User: The target is a Nudix hydrolase domain-containing protein from Pseudomonadota: MATVGVKAMIINDKSEILLVKHTYMSGWHLPGGGVEPGETPKTAIIREIREETGIAVQGEPHLFAIYTHQIMGASDYPMLYIVKDFMSMAKAKLCSEIAKAQWFHVQDLPADITESTQLRIKEYLEGLPPAERW

The starting nanobody is: QVKLEESGGGLVQAGGSLRLSCAASGRTFGIIAMGWFRQTPGKERELVAAITWSDGTTHYADSVKGRFTISRDNAKSTVYLQMNSLKPEDTAVYYCAATQPSQDSFYWGPGTQVTVSS

A model of the two together, with the target as the first chain:
């Protein structure tokens, strides 16, 4: 059984990327989650971004790449979206799974960023061909 | 969020057995795999055993094959690690881990100490 998921690289005009940290997970990573049955990937990423960060996506998220990710023997296929057109709502609450959401300048990423997140940011910023694996 | 709590660790003589349990609570739907890692001082965590949630497929580190058995109770969102024929080199902190789709990292439990004396 395979699953599909969505991840968002949300980039503002100050060259900052929005990262999240979950309460019981280590490291800073991109917002995202699983695609629910019957849900389109675009709907899923818009939903996940609002739930985890409180941001309302405007315009069209851009699909950058689809990856293969095997994790503890399970197969998952993350789809990475680039989001540059959005509105920040007043102090977001909510999803109790998220301990923090914070903007980081691309030249000042946190030391405890996950390796996969760092690699995806590098691929996008440097115009490299996307990797096949997450 | 998913919270993991391990139990069953302790001190045991070489050749003995222990059974570890890990209960998941919170938003446990969507878990696709759970497993056990172990860590000794000065080393990175290593995967010991994992089980997929949908079909029960298992994976074991070579060092524990034939001695350890992972199992699950999906109704209780719980995994078990039966550890038989224990050796002093199995001494470590054992961590339960869980994952959901498109996660960069695992949910981790706080760990339980297993000490195997000769």
């Amino acid at each position: 059984m395979a699953t599909v998921g969505v991840k968002a690289m949300i980039i503002n005009d100050k060259s900052e990327i929005l990262l999240v940290k979950h309460t019981y997970m280590s490291g800073w990573h991109l917002p995202g989650g699983g695609v629910e049955p019957g849900e389109t990937p675009k709907t899923a990423i818009i939903r996940e971004i609002r739930e985890e960060t409180g941001i309302a996506v405007q315009g069209e998220p851009h699909l950058f790449a689809i990856y293969t990710h095997q994790i503890m023997g399970a197969s998952d296929y993350p789809m990475l979206y680039i989001v540059k057109d959005f509105m920040s709502m007043a102090k977001a609450k909510l999803c109790s799974e998220i301990a923090k959401a914070q903007w980081f300048h691309v030249q000042d990423l946190p030391a405890d960023i996950t390796e996969s997140t760092q690699l995806r940011i590098k691929e996008y910023l440097e115009g490299l061909p996307p990797a096949e694996r997450w | 969020q998913v919270k993991l709590e391990e139990s069953g660790g302790g001190l045991v003589q070489a050749g003995g057995s222990l059974r570890l349990s890990c209960a998941a609570s919170g938003r446990t739907f969507g878990i696709i795999a759970m497993g056990w890692f172990r860590q000794t001082p000065g080393k990175e965590r290593e995967l010991v055993a994992a089980i997929t949630w949908s079909d029960g497929t298992t994976h074991y580190a070579d060092s524990v094959k034939g001695r350890f058995t992972i199992s699950r109770d999906n109704a209780k969102s719980t995994v078990y690690l039966q550890m038989n024929s224990l050796k002093p080199e199995d001494t470590a902190v054992y961590y339960c881990a869980a994952t959901q789709p498109s996660q960069d990292s695992f949910y981790w439990g706080p760990g339980t100490q297993v000490t195997v004396s000769s």

Where does it sit?

Expert: The complexes are predicted, and every effect on binding is computed from them rather than measured. Numbering is sequential along each chain, with no antibody scheme. The binder's CDR3 reaches across target strands carrying Lys7, Gly34 and Asp76. Nearby lie two largely hydrophobic target patches, Tyr24 with Met25 and Ile71 with Met72. CDR1 and CDR2 cover the target's N-terminus and its stretch from Met72 to Ala74.

User: What do the binder replacements p.Thr99Trp and p.Ser102Asp do together?

Expert: This mutant is predicted to bind far more weakly than the start. In the original CDR3, Thr99 rests against target Ile71 and Met72, while Ser102 hydrogen-bonds to target Lys7 and Asp76. The mutant cannot be placed reliably. The tryptophan may be too bulky, or the aspartate may repel target Asp76, but their effects cannot be separated.

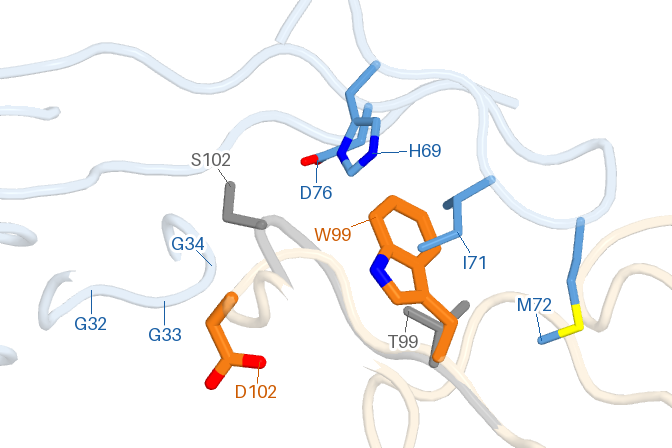
The replacements p.Thr99Trp and p.Ser102Asp are laid onto the earlier pose near target Ile71, Met72 and Asp76, with old side chains gray, new ones orange and target residues blue. These views use one predicted model apiece and draw its polar contacts as dashes; the description keeps to bonds found in a majority of the models.

User: What about p.Tyr107Arg?

Expert: It underperforms the start by a wide margin in silico. Tyr107 in CDR3 lies against target Tyr24 and Met25, and with arginine no dependable arrangement emerges. A flexible, charged chain is probably a poor substitute for a ring on that patch.

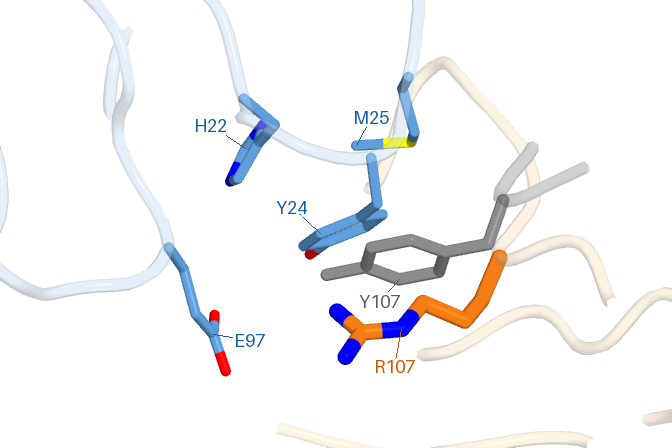
The replacement p.Tyr107Arg is shown with target His22, Tyr24, Met25 and Glu97.

User: And p.Ser102Gly?

Expert: This is predicted to improve binding, and it becomes the parent sequence on which mutants are built and judged. Glycine gives up the serine's packing against target Gly5 and Lys7 and its side-chain bond to Asp76, but keeps the backbone hydrogen bonds to Lys7 and Asp76. Binder Pro101 and Gln103 gain backbone hydrogen bonds to target Gly34 and His69, respectively. Removing the side chain may let CDR3 settle closer to the strands.

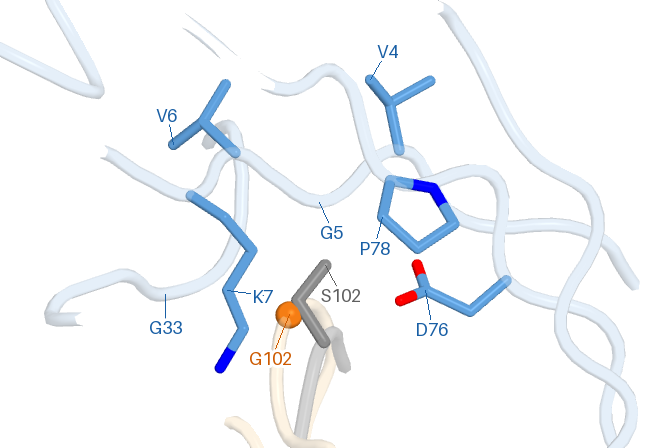
Target Gly5, Lys7 and Asp76 surround the site of p.Ser102Gly.

User: How does p.Asp104Thr fare on that parent?

Expert: Predicted binding is weaker, so aspartate stays. In CDR3, Asp104 forms a salt bridge with target Lys7 and hydrogen bonds with Thr114, Ser116 and Thr117. Threonine instead hydrogen-bonds to target Lys7 and Trp134 and touches Pro78, which apparently does not repay the lost polar network in this parent.

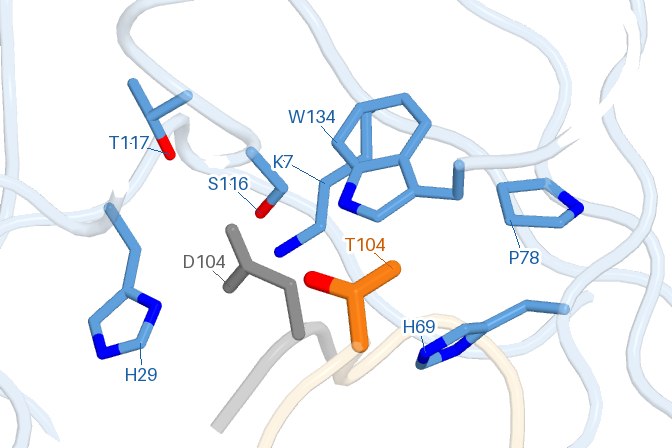
The replacement p.Asp104Thr appears beside target Lys7, Ser116, Thr117 and Trp134.

User: What happens with p.Ala33Ile?

Expert: It is predicted to impair binding severely. Ala33 in CDR1 touches target Met72. Isoleucine reaches target Thr3 as well, but the nanobody shifts, and its framework residues Gln1 and Lys3 lose contact with target Ile98 and Tyr24. There seems to be too little room for a branched side chain in the original pose.

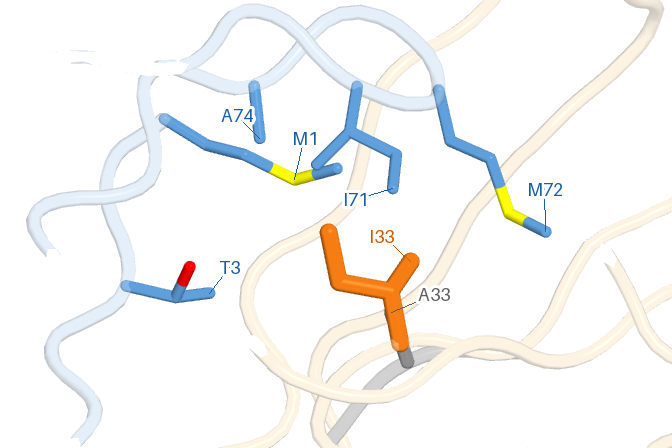
The old binder is laid onto the new pose for p.Ala33Ile, near target Thr3 and Met72.

User: What about p.Thr99Tyr with p.Phe106Leu?

Expert: The pair outperforms the parent sequence in silico, and both CDR3 replacements are carried forward. Where Thr99 touches target Ile71 and Met72, tyrosine lies against His69, Ile71 and Asp76 and hydrogen-bonds to Asp76. Binder Leu106 keeps the phenylalanine's contacts with target Ile71 and Met72. The tyrosine's ring and hydroxyl plausibly suit this partly polar surface, though neither replacement can take the credit alone.

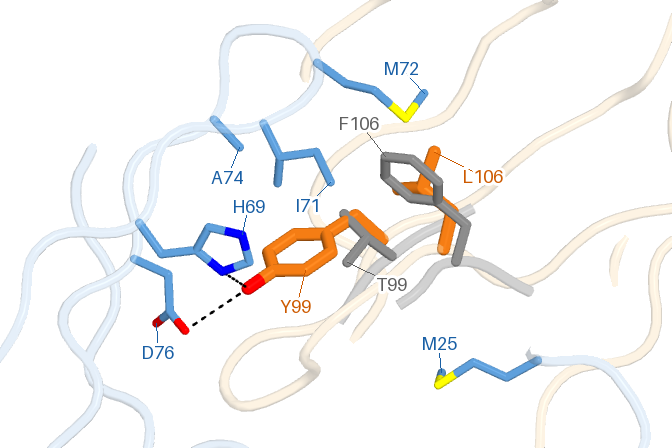
The replacements p.Thr99Tyr and p.Phe106Leu are drawn with target His69, Ile71, Met72 and Asp76.

User: What does p.Asp104Thr do in this background?

Expert: Here the mutant is predicted to bind more tightly, and it becomes the parent sequence. The salt bridge to target Lys7 is again lost, and threonine again nestles against Lys7, Pro78 and Trp134, hydrogen-bonding to the last. Now it also meets target His69 and bonds to it through its backbone, while binder Tyr99 gives up a hydrogen bond to that histidine. The two parents differ only at binder positions 99 and 106, which suggests that those changes seat the loop in a way that suits threonine.

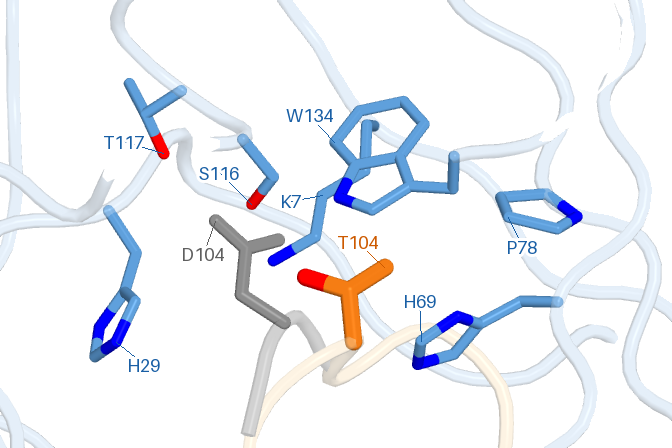
Target Lys7, His69, Pro78 and Trp134 frame p.Asp104Thr.

User: And p.Tyr107Trp?

Expert: Predicted binding is essentially unchanged, and tyrosine stays. Tryptophan keeps the contacts with target Tyr24 and Met25 and adds His22. Either aromatic side chain seems to cover the patch adequately.

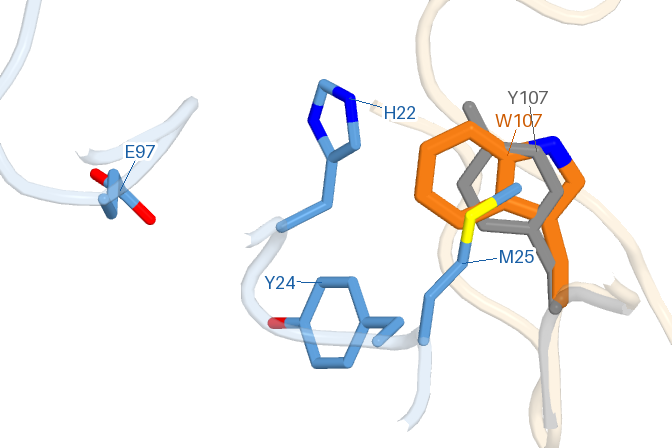
The replacement p.Tyr107Trp is shown against target His22, Tyr24 and Met25.

User: How about p.Pro101Lys?

Expert: It performs about as well as the parent sequence in silico and is not kept. Like proline at this CDR3 position, lysine touches target Thr3 and shares a backbone hydrogen bond with Gly34. It adds a salt bridge to target Glu36 and a hydrogen bond to the Val35 backbone, but binder Gly102 loses its bond to target Lys7. That loss, or the loss of proline's rigidity, may cancel the gains.

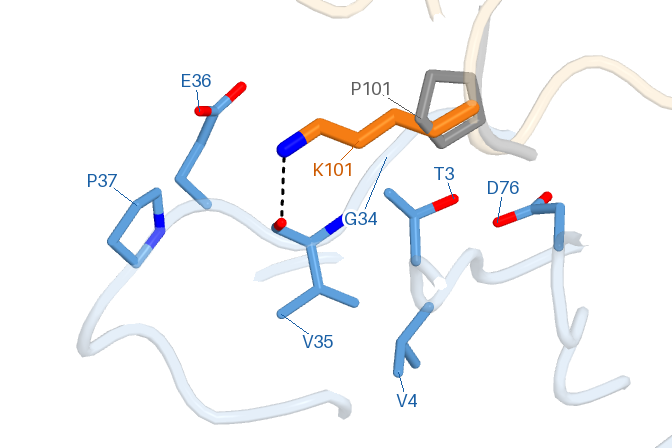
Target Thr3, Gly34, Val35 and Glu36 are drawn around p.Pro101Lys.

User: What comes of p.Gly102Gln with p.Thr104Asn?

Expert: Together they are predicted to impair binding greatly. In the parent, Gly102 bonds through its backbone to target Lys7 and Asp76, and Thr104 fits among target Lys7, His69, Pro78 and Trp134. The mutant has no trustworthy placement. Glutamine may crowd the strands and asparagine lacks threonine's methyl group, so either or both could be responsible.

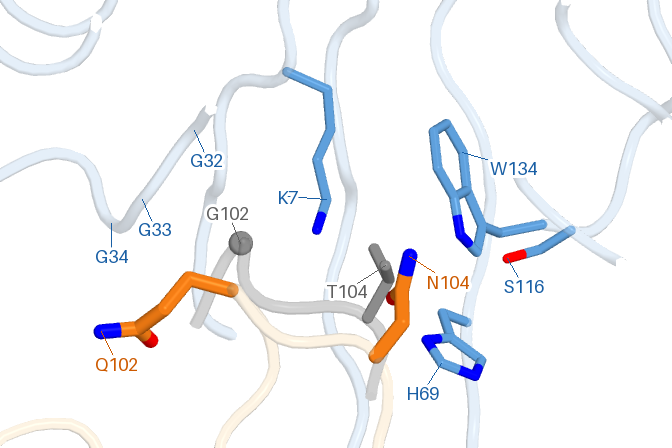
The replacements p.Gly102Gln and p.Thr104Asn appear near target Lys7, Gly33, His69 and Trp134.

User: What does p.Tyr99His do?

Expert: Much weaker binding is predicted. Histidine retains the contact with target Ile71 but loses His69 and Asp76, including the hydrogen bond. Binder Gln103 and Thr104 also lose their backbone bonds to target Lys7 and His69, so the longer tyrosine may brace this whole stretch of CDR3.

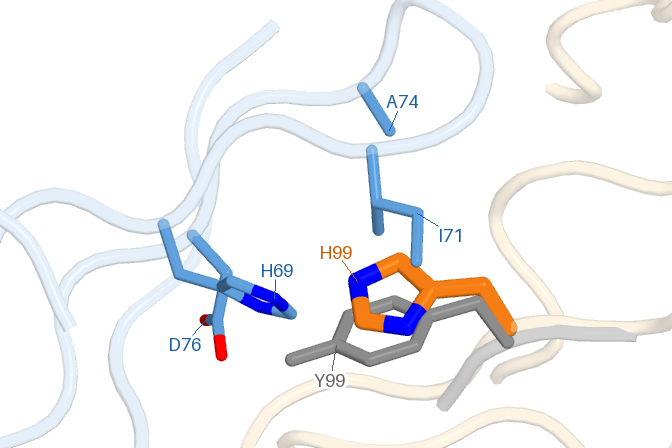
The replacement p.Tyr99His is drawn with target His69, Ile71 and Asp76.

User: And p.Tyr107Leu?

Expert: This mutant underperforms the parent sequence in silico. Leucine still touches target Met25 but no longer reaches Tyr24. Taken with the arginine and tryptophan mutants, this suggests that the patch favors an aromatic ring over hydrophobicity alone.

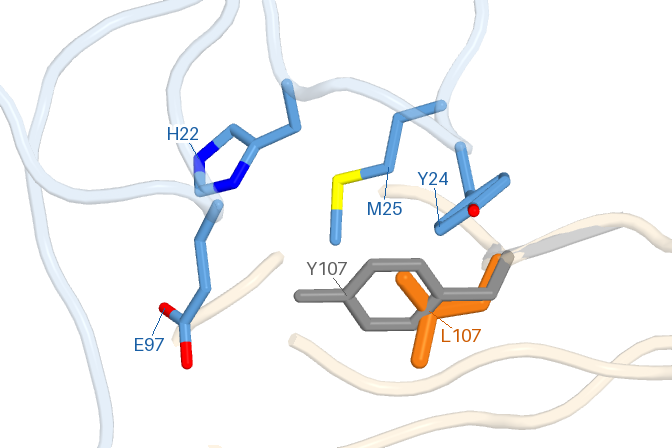
Target Tyr24 and Met25 are shown beside p.Tyr107Leu.

User: What about p.Leu106Ala?

Expert: It is predicted to bind more weakly. Leucine presses against target Ile71 and Met72, whereas alanine only grazes them, along with Tyr24 and Met25. A methyl group probably leaves this hydrophobic space underfilled.

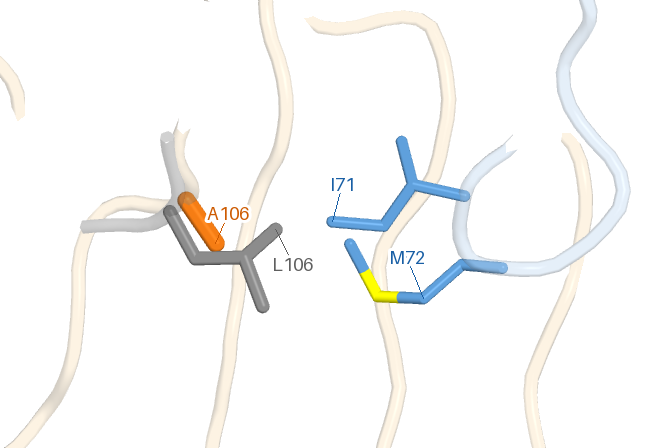
The replacement p.Leu106Ala appears next to target Ile71 and Met72.

User: How does p.Thr52Phe fare?

Expert: In silico it underperforms badly. Thr52 in CDR2 sits against target Gly73, while phenylalanine meets Met1 and Ala74 instead. Binder Ile32, Ala33 and Ser54 lose their respective contacts with target Ala74, Met72 and Met1, as though the ring wedges CDR1 and CDR2 away from the surface.

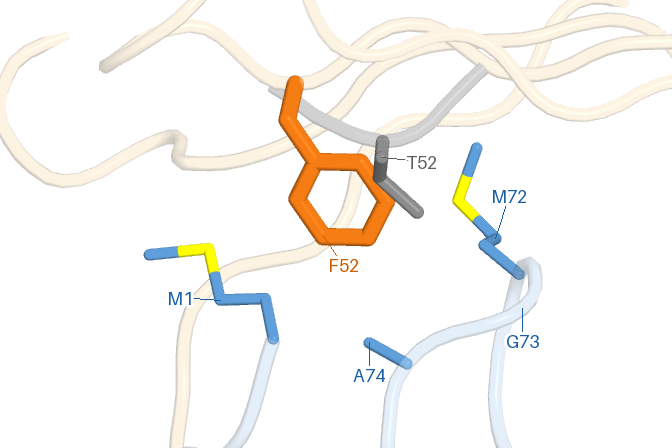
Target Met1, Met72, Gly73 and Ala74 surround p.Thr52Phe.

User: What about p.Tyr99Asp with p.Tyr107Asn?

Expert: The pair is predicted to bind far more weakly, and no reliable complex emerges. It removes the ring lying against target His69, Ile71 and Asp76 and the one covering target Tyr24 and Met25. Short polar side chains probably cannot replace that packing, and the aspartate may repel target Asp76, but each replacement's share is unknown.

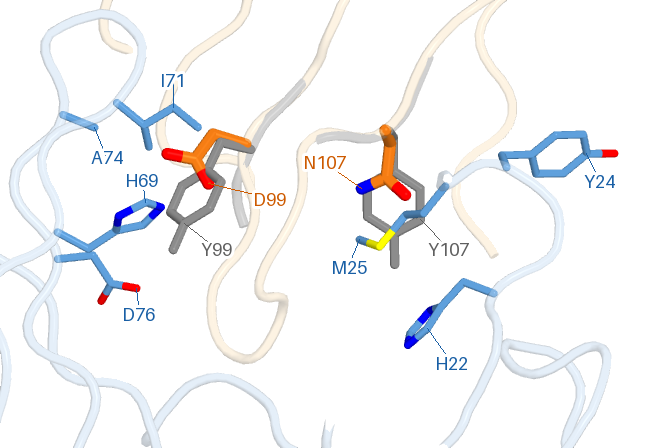
The replacements p.Tyr99Asp and p.Tyr107Asn are laid onto the earlier pose near target Tyr24, Met25, Ile71 and Asp76.

User: And p.Gln103Met?

Expert: It makes no appreciable difference to predicted binding, so glutamine stays. Methionine preserves the backbone hydrogen bond to target Lys7 and the contact with Met25, and adds His22. This CDR3 position may contribute mainly through its backbone.

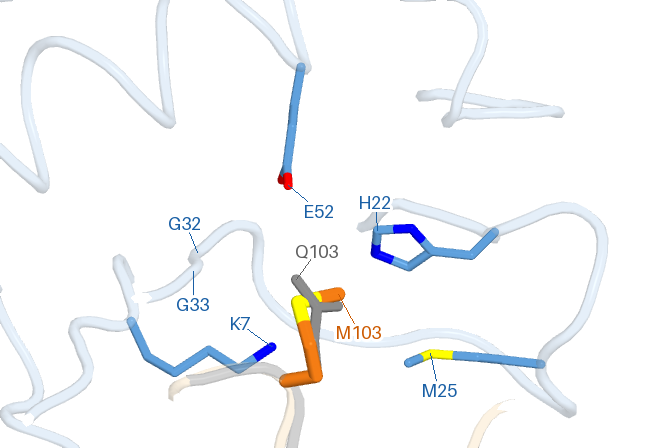
The replacement p.Gln103Met is shown with target Lys7, His22 and Met25.

User: Which design comes out best overall?

Expert: The one carrying p.Thr99Tyr, p.Ser102Gly, p.Asp104Thr and p.Phe106Leu is predicted to bind far more tightly than the start, with a confidently modelled interface.

Its sequence is: QVKLEESGGGLVQAGGSLRLSCAASGRTFGIIAMGWFRQTPGKERELVAAITWSDGTTHYADSVKGRFTISRDNAKSTVYLQMNSLKPEDTAVYYCAAYQPGQTSLYWGPGTQVTVSS

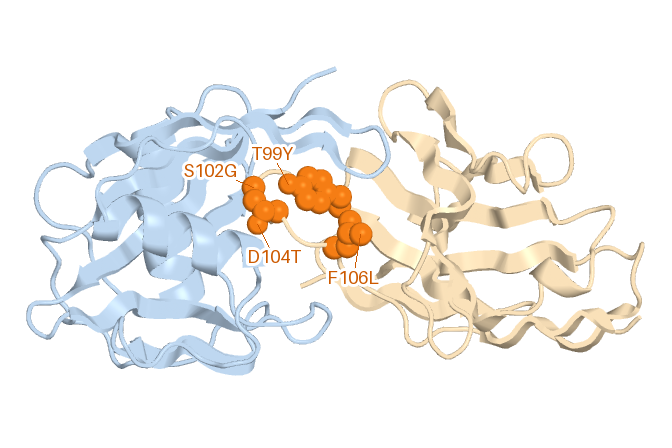
The whole final complex is shown with the target pale blue, the binder pale orange and the side chains that differ from the start as orange spheres.

User: What does this target want from a binder?

Expert: The predictions favor a CDR3 whose backbone, at positions 101 to 104, hydrogen-bonds to target Gly34, Lys7, Asp76 and His69. They prefer glycine at binder position 102 and a tyrosine at 99 that reaches target Asp76. Threonine at 104 is favored alongside binder Tyr99 and Leu106, but aspartate does better without them, so a rejected replacement can deserve another look once its neighbors change.

On the flanks, they favor a substantial hydrophobic side chain at binder position 106 against target Ile71 and Met72, and an aromatic one at 107 against target Tyr24 and Met25. Extra side-chain contacts from binder positions 101 and 103 bring no clear computed gain. The predictions argue against bulk at binder positions 33 and 52, against shortening Tyr99 or Leu106, and against losing the ring at 107.